Researcher: The target is TsaE, a tRNA threonylcarbamoyladenosine biosynthesis protein from Campylobacteraceae: MSKSCDILALSELKTLVDKLPKDGIVILRGDLSSGKTTLVKAIVKSHGISDIVTSPTFSIMHKYGEIYHYDIYNSGFDGLIKNGLFENLFEDGLHLVEWGDEKLEEMLKKYELPYYVVEIENLGDKRKYSVSNFNI

The starting design is an 81-residue minibinder: NDEEELRDHIEDLGNDEEKKLFKIRKARRYMKKHKKVLDAGGAVSEGAKEYARRVIAIARELIRVMVLQDLELAKERDRNQ

Co-folded model of the target and the binder:
Amino acid sequence: MSKSCDILALSELKTLVDKLPKDGIVILRGDLSSGKTTLVKAIVKSHGISDIVTSPTFSIMHKYGEIYHYDIYNSGFDGLIKNGLFENLFEDGLHLVEWGDEKLEEMLKKYELPYYVVEIENLGDKRKYSVSNFNI
Amino acid sequence: NDEEELRDHIEDLGNDEEKKLFKIRKARRYMKKHKKVLDAGGAVSEGAKEYARRVIAIARELIRVMVLQDLELAKERDRNQ
């Protein structure tokens, strides 16, 4: 496991995006309005995708090319299971999971799915991004 | 063939943790293999693409049934506390 931290203005977000994995699972954490969906937008743009990105709070998942965008705020891990979306995390591609919880992490570890966690903290003019790599 | 092998694993699920991990790894390999067939576009027949979709669906079902079994076993342990 490794961890890194950057404090970035919004205009500097490309620096973080360039360091994130291009495939696999990335859990996005932070309070409401911390910038999780803004980071997803930047990642989708970096893949040359011009689609409009919104958080799939009710549909739980949206797909943009090889990018899968999840929001499990309302339903947590249980929502992924109910909707057959946990097995979707085994597909090749980049999986961006807003609000990924500790139960999701336990299951990813159990089934040997490596993942990253990005924790976002709003500091006003800038945001702190803590990136942890759980490569098991 | 790939489809038959995966169906045999579903029918012989068991609850051995090492055997489940072996089956998970195999399901992932087959999903990746057959996604490459789908990504090949016009170089591959529609029949080959249909087979690839079927194999991927069966691999996902294998993962699903193993996960549901593990969750049910965890519930039984909690009830015994």

How does it sit on the target?

Modeller: All structures and binding outcomes here are computed, not measured. The binder uses its second and third helices. On helix 2, Ile24, Arg28 and Met31 gather around target Phe90, while Arg25 pairs with target Glu112. On helix 3, Arg60 and Arg64 form salt bridges with target Glu91 and Glu87, Ile63, Val67 and Leu71 cover a largely hydrophobic strip, and Asp70 meets target Lys110 and Tyr111.

Researcher: Is the variant with leucine in place of both Met31 and Lys32 a stronger or weaker binder than the start?

Modeller: Neither, it is predicted to be about on par. Leu31 lies against target Phe90 and Glu91 as methionine does, and Leu32 keeps target Asp92 while adding Glu91. Binder Lys35 loses its salt bridge to target Glu66, but a possible repulsion between that glutamate and binder Asp39 also disappears. Neither change is kept.

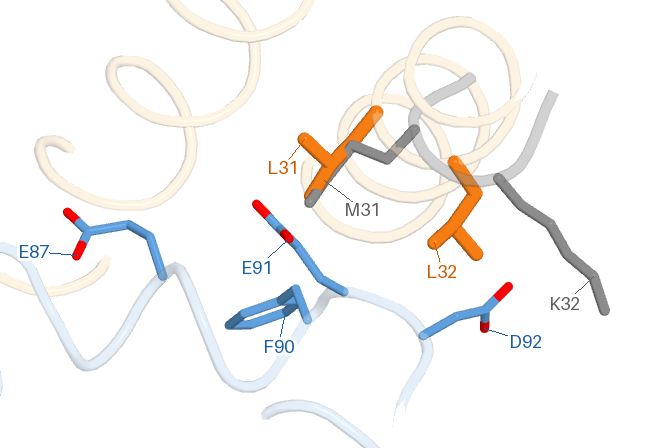
Leucine in place of binder Met31 and Lys32, with old side chains gray, new ones orange, and target Glu87, Phe90, Glu91 and Asp92 blue. Here and below, any dashes link polar atoms that lie close in one sampled model; some don't hold up in repeat predictions, and the text doesn't count them.

Researcher: Can you tell me whether arginine in place of Lys32, with glycine in place of Lys35, damages the interface?

Modeller: Binding is expected to hold. Arg32 gains a salt bridge to target Asp92, while Gly35 gives up the one to target Glu66, so the two may offset each other. The start remains the best design so far.

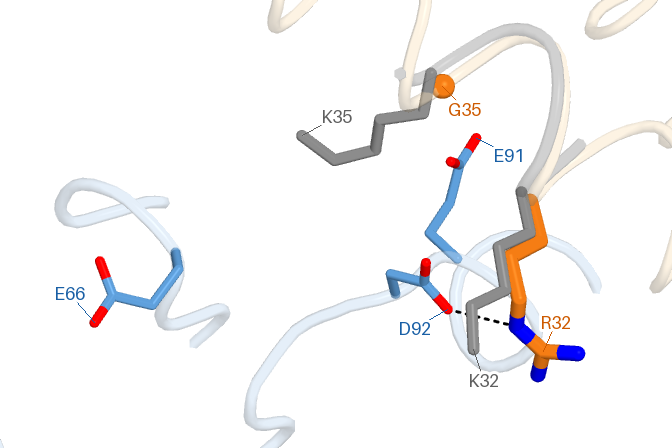
Arginine in place of binder Lys32 and glycine in place of Lys35, with target Glu66, Glu91 and Asp92.

Researcher: Would lysine in place of Met31 make the binder better?

Modeller: Probably not; predicted binding is far worse. Methionine's packing against target Phe90 and Glu91 gives way to a hydrogen bond to the Phe90 backbone and a salt bridge with Glu91. Binder Ile24, Arg28 and Lys35 also lose target Phe90, Leu113 and Glu66, respectively. New polar contacts are evidently no guarantee of a gain.

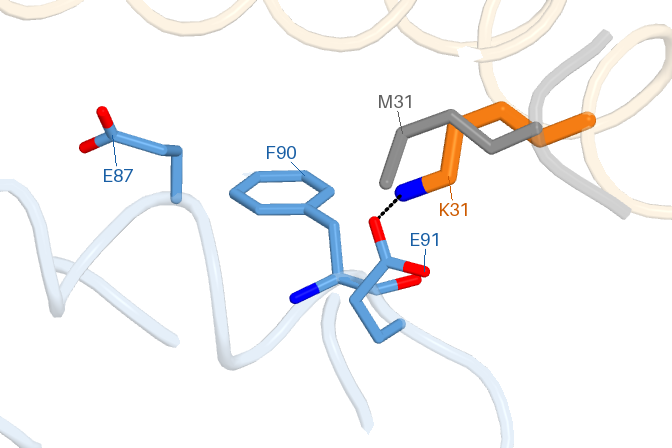
Lysine in place of binder Met31, with target Glu87, Phe90 and Glu91.

Researcher: Would it bind better or worse with alanine in place of Lys35 and leucine in place of Met66?

Modeller: Neither, modelled binding is similar. Ala35 cannot pair with target Glu66 and only grazes Asp92, which again suggests that this salt bridge is dispensable. On helix 3, Leu66 has the same faint contact with target Tyr111 as methionine. The start stays.

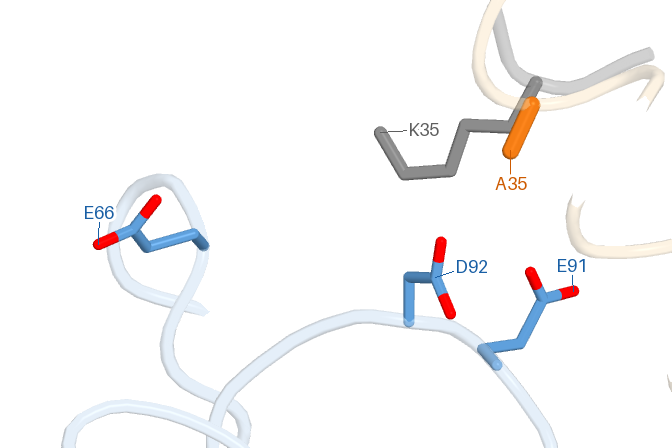
Alanine in place of binder Lys35, with target Glu66, Glu91 and Asp92.

Researcher: Rate tryptophan in place of Ile24 as positive, negative or null for affinity.

Modeller: Negative, by the prediction. Trp24 keeps target Phe90 and Tyr111 and reaches Glu112, but further along helix 2, binder Arg28, Met31 and Lys35 lose target Leu113, Glu91 and Glu66, respectively. The bulky ring may shift how the helix sits, and extra packing by binder Val67 apparently fails to compensate.

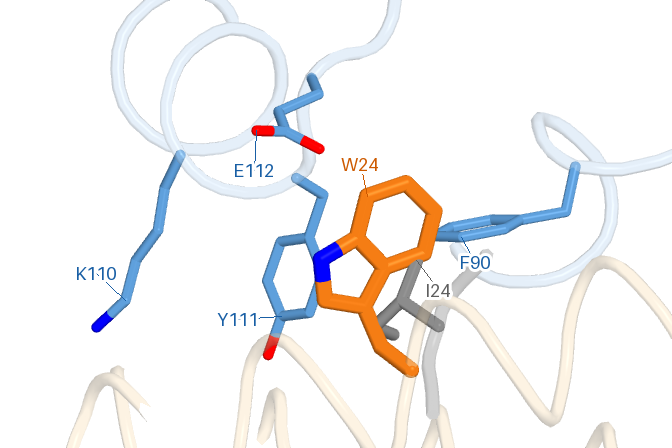
Tryptophan in place of binder Ile24, with target Phe90, Lys110, Tyr111 and Glu112.

Researcher: Briefly, what do tyrosine in place of Asp70 and isoleucine in place of Leu71 do to binding?

Modeller: No real effect is predicted. Tyr70 loses the salt bridge to target Lys110 and the hydrogen bond to Tyr111, but rests against Lys110 and Met107, which may compensate. Ile71 retains target Phe77 and Ile81 and lets go of Met107. Neither is carried forward.

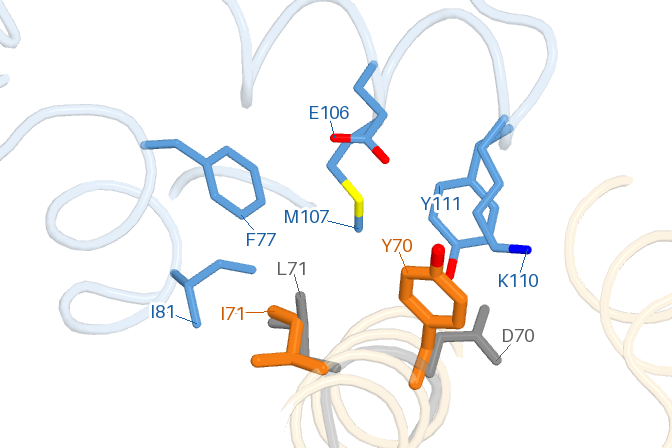
Tyrosine in place of binder Asp70 and isoleucine in place of Leu71, with target Phe77, Ile81, Met107, Lys110 and Tyr111.

Researcher: Is the variant with arginine in place of Met31 stronger or weaker than the best design so far?

Modeller: Neither, its computed binding is about level, so the start stays. Arg31 trades methionine's packing for a hydrogen bond to the target Phe90 backbone and a salt bridge with Asp92. The neighboring contacts lost with lysine are lost here too, so they cannot alone explain lysine's large drop. The acidic partner differs, but whether that matters is unclear.

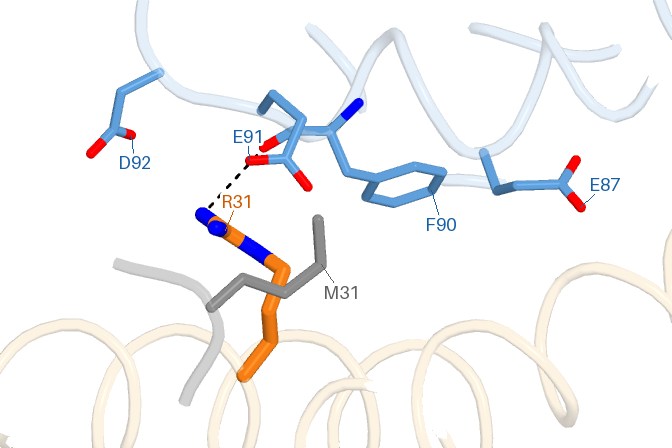
Arginine in place of binder Met31, with target Glu87, Phe90, Glu91 and Asp92.

Researcher: Does aspartate in place of Glu17 damage the interface?

Modeller: No, predicted binding holds. Either acid at this helix 2 position only brushes target Lys110, so shortening the side chain probably has little to disturb. The change is not kept.

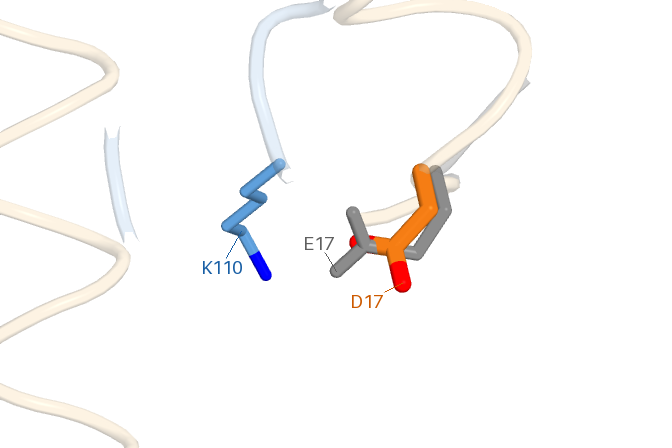
Aspartate in place of binder Glu17, with target Lys110.

Researcher: Would leucine in place of Arg28, plus valine in place of Arg60, make the binder better?

Modeller: Probably not; the prediction is far worse, and the binder can no longer be placed reliably on the target. In the start, Arg28 lies against target Phe90 and Leu113, while Arg60 hydrogen-bonds to target Asn88 and the Gly84 backbone and pairs with Glu91. Valine could not supply that polar network, but the blame cannot be divided between the changes.

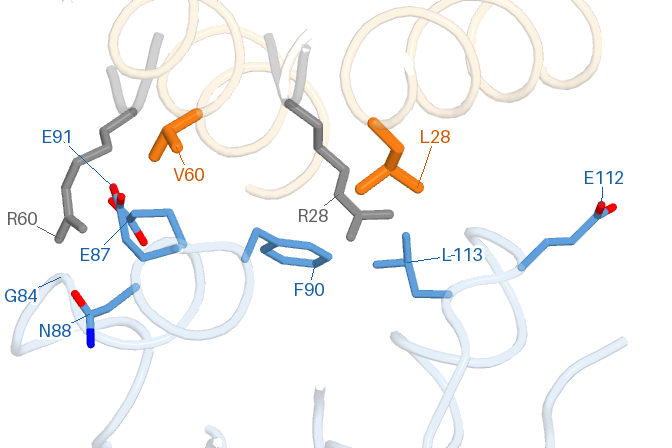
Leucine in place of binder Arg28 and valine in place of Arg60, with target Gly84, Asn88, Phe90, Glu91 and Leu113.

Researcher: Would binding be better or worse with methionine in place of Arg64?

Modeller: Neither, it is expected to be similar. Met64 still leans on target Glu87, without the salt bridge or arginine's hydrogen bond to the target Ile81 backbone. Those polar contacts seem to add little. Arginine stays.

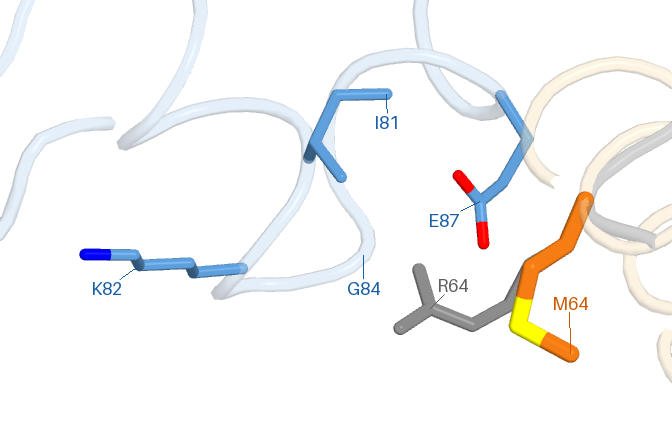
Methionine in place of binder Arg64, with target Ile81, Lys82, Gly84 and Glu87.

Researcher: How would you rate tyrosine in place of Leu21, with asparagine in place of Asp70, for affinity?

Modeller: Negative, as modelled. Tyr21 touches target Tyr111 instead of Glu112. Asn70 keeps the hydrogen bond to target Tyr111 but loses both packing and charge pairing with Lys110. Binder Arg28 and Leu71 also lose target Leu113 and Phe77, respectively. Either change could be responsible.

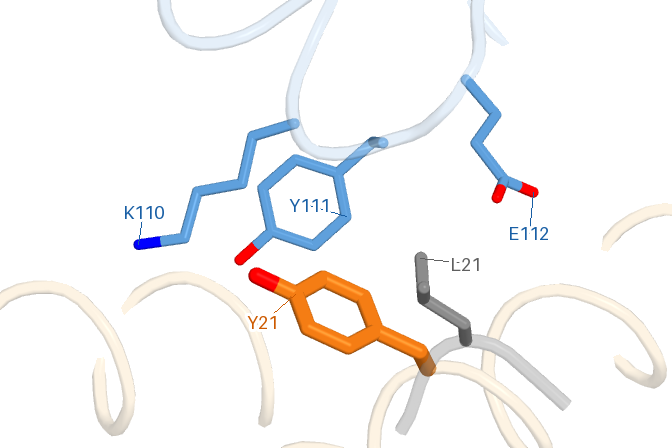
Tyrosine in place of binder Leu21, with target Lys110, Tyr111 and Glu112.

Researcher: Briefly: histidine in place of Met66, and binding?

Modeller: No predicted effect to speak of. A marginal contact with target Tyr111 becomes a hydrogen bond from the binder's backbone, while binder Leu71 loses target Met107, perhaps an even trade. The start is still the best design so far.

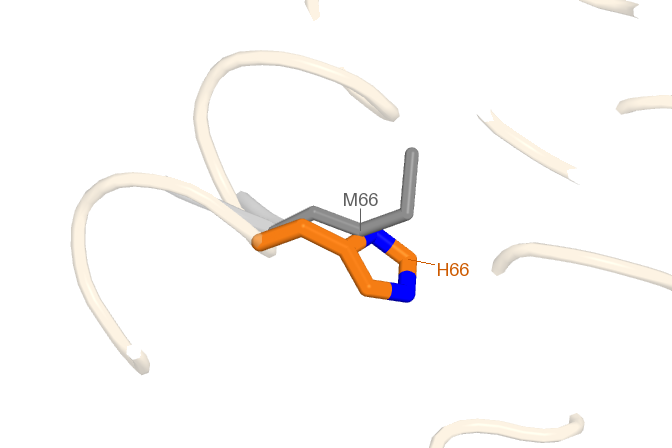
Histidine in place of binder Met66, with no target residue near enough to draw.

Researcher: Is the variant with alanine in place of Val67 a stronger or weaker binder?

Modeller: Stronger, in the prediction, and it becomes the best design so far. Valine sits against target Phe86 and Tyr111. Alanine keeps Phe86, adds target Ile81 and hydrogen-bonds to Tyr111 through its own backbone, as binder Met66 now does too. Binder Ile63 also reaches Phe86. The smaller side chain may let helix 3 settle closer, outweighing some packing lost by binder Ile24, Arg28 and Met31.

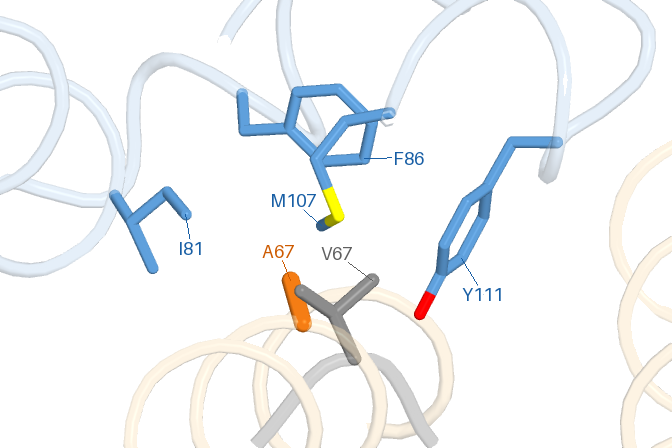
Alanine in place of binder Val67, with target Ile81, Phe86, Met107 and Tyr111.

Researcher: With Ala67 kept, do lysine in place of Arg28 and glutamate in place of the binder's Asp78 damage the interface?

Modeller: No, they are predicted to benefit binding, and both are carried forward. Lys28 keeps arginine's contact with target Phe90 and its hydrogen bond to the Glu112 backbone, adding one to the Tyr111 backbone. On helix 3, the longer Glu78 forms a salt bridge with target Lys103, where aspartate has no lasting partner. Either or both could supply the gain.

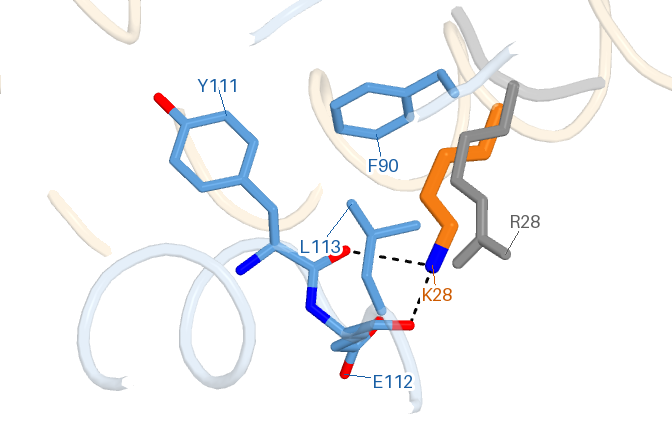
Lysine in place of binder Arg28, with target Phe90, Tyr111, Glu112 and Leu113.

Researcher: Would glutamine in place of Asp70 improve that design?

Modeller: Probably not; computed binding is worse. Gln70 keeps target Met107 but loses the packing and salt bridge with Lys110 and the hydrogen bond to Tyr111. Binder Glu17 loses its own bridge to Lys110 as well. Considering the asparagine and tyrosine variants too, position 70 seems to need a hold on that lysine, through charge or packing.

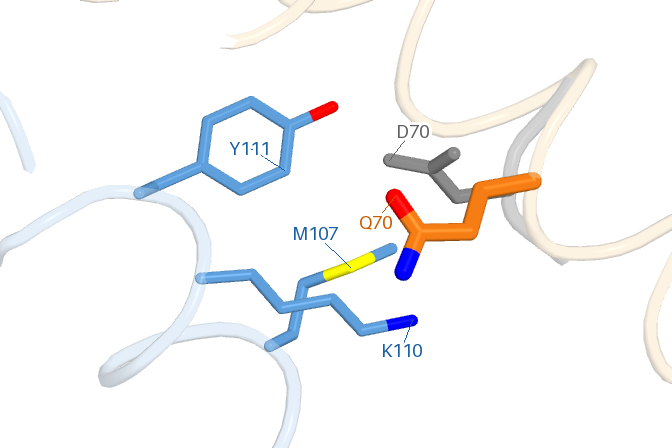
Glutamine in place of binder Asp70, with target Met107, Lys110 and Tyr111.

Researcher: Would it bind better or worse with lysine in place of Leu21?

Modeller: Neither, the prediction is similar. Leucine touches target Glu112, whereas lysine finds no stable partner despite its complementary charge, so that contact appears to matter little. Leucine stays.

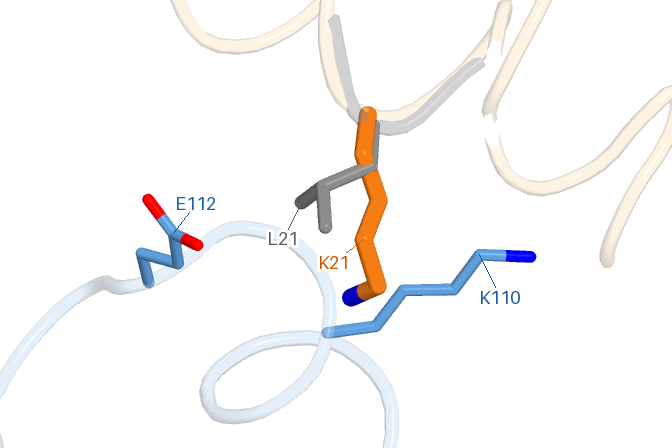
Lysine in place of binder Leu21, with target Lys110 and Glu112.

Researcher: Which design is best overall?

Modeller: The one with lysine in place of Arg28, alanine in place of Val67 and glutamate in place of Asp78. Its interface is confidently modelled, and its predicted binding is far better than the start's.

Its sequence is: NDEEELRDHIEDLGNDEEKKLFKIRKAKRYMKKHKKVLDAGGAVSEGAKEYARRVIAIARELIRVMALQDLELAKERERNQ

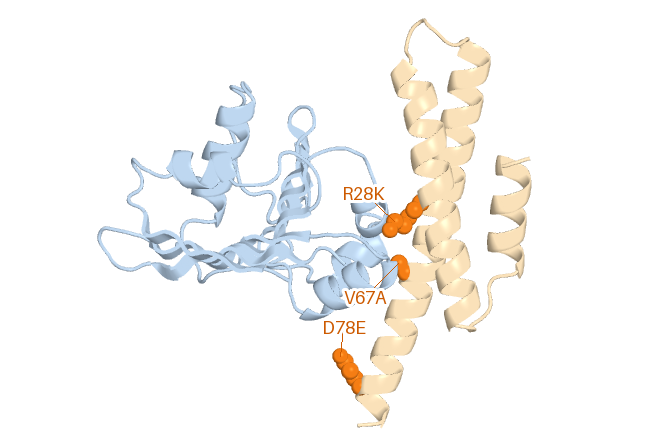
The final complex, with the target pale blue, the binder pale orange and the side chains that differ from the start as orange spheres.

Researcher: What does this target want from a binder?

Modeller: The predictions favor hydrophobic cover for target Phe77, Ile81, Phe86, Phe90 and Tyr111, supplied by binder Ile24, Met31, Ile63, Leu68 and Leu71, with a small alanine at position 67. Around that core, they favor complementary charges: binder Asp70 facing target Lys110, and Arg60 facing target Asn88 and Glu91, although Arg60 is never changed alone. Binder Lys28, bonding to the target backbone, and Glu78, reaching target Lys103, are favored as a pair. Binder positions 17, 32, 35, 64 and 66 tolerate the changes tried.

In the binder, the predictions argue against tryptophan at 24, lysine at 31 even though arginine is tolerated, a neutral amide at 70 that releases target Lys110, and hydrophobic replacements at 28 and 60 together.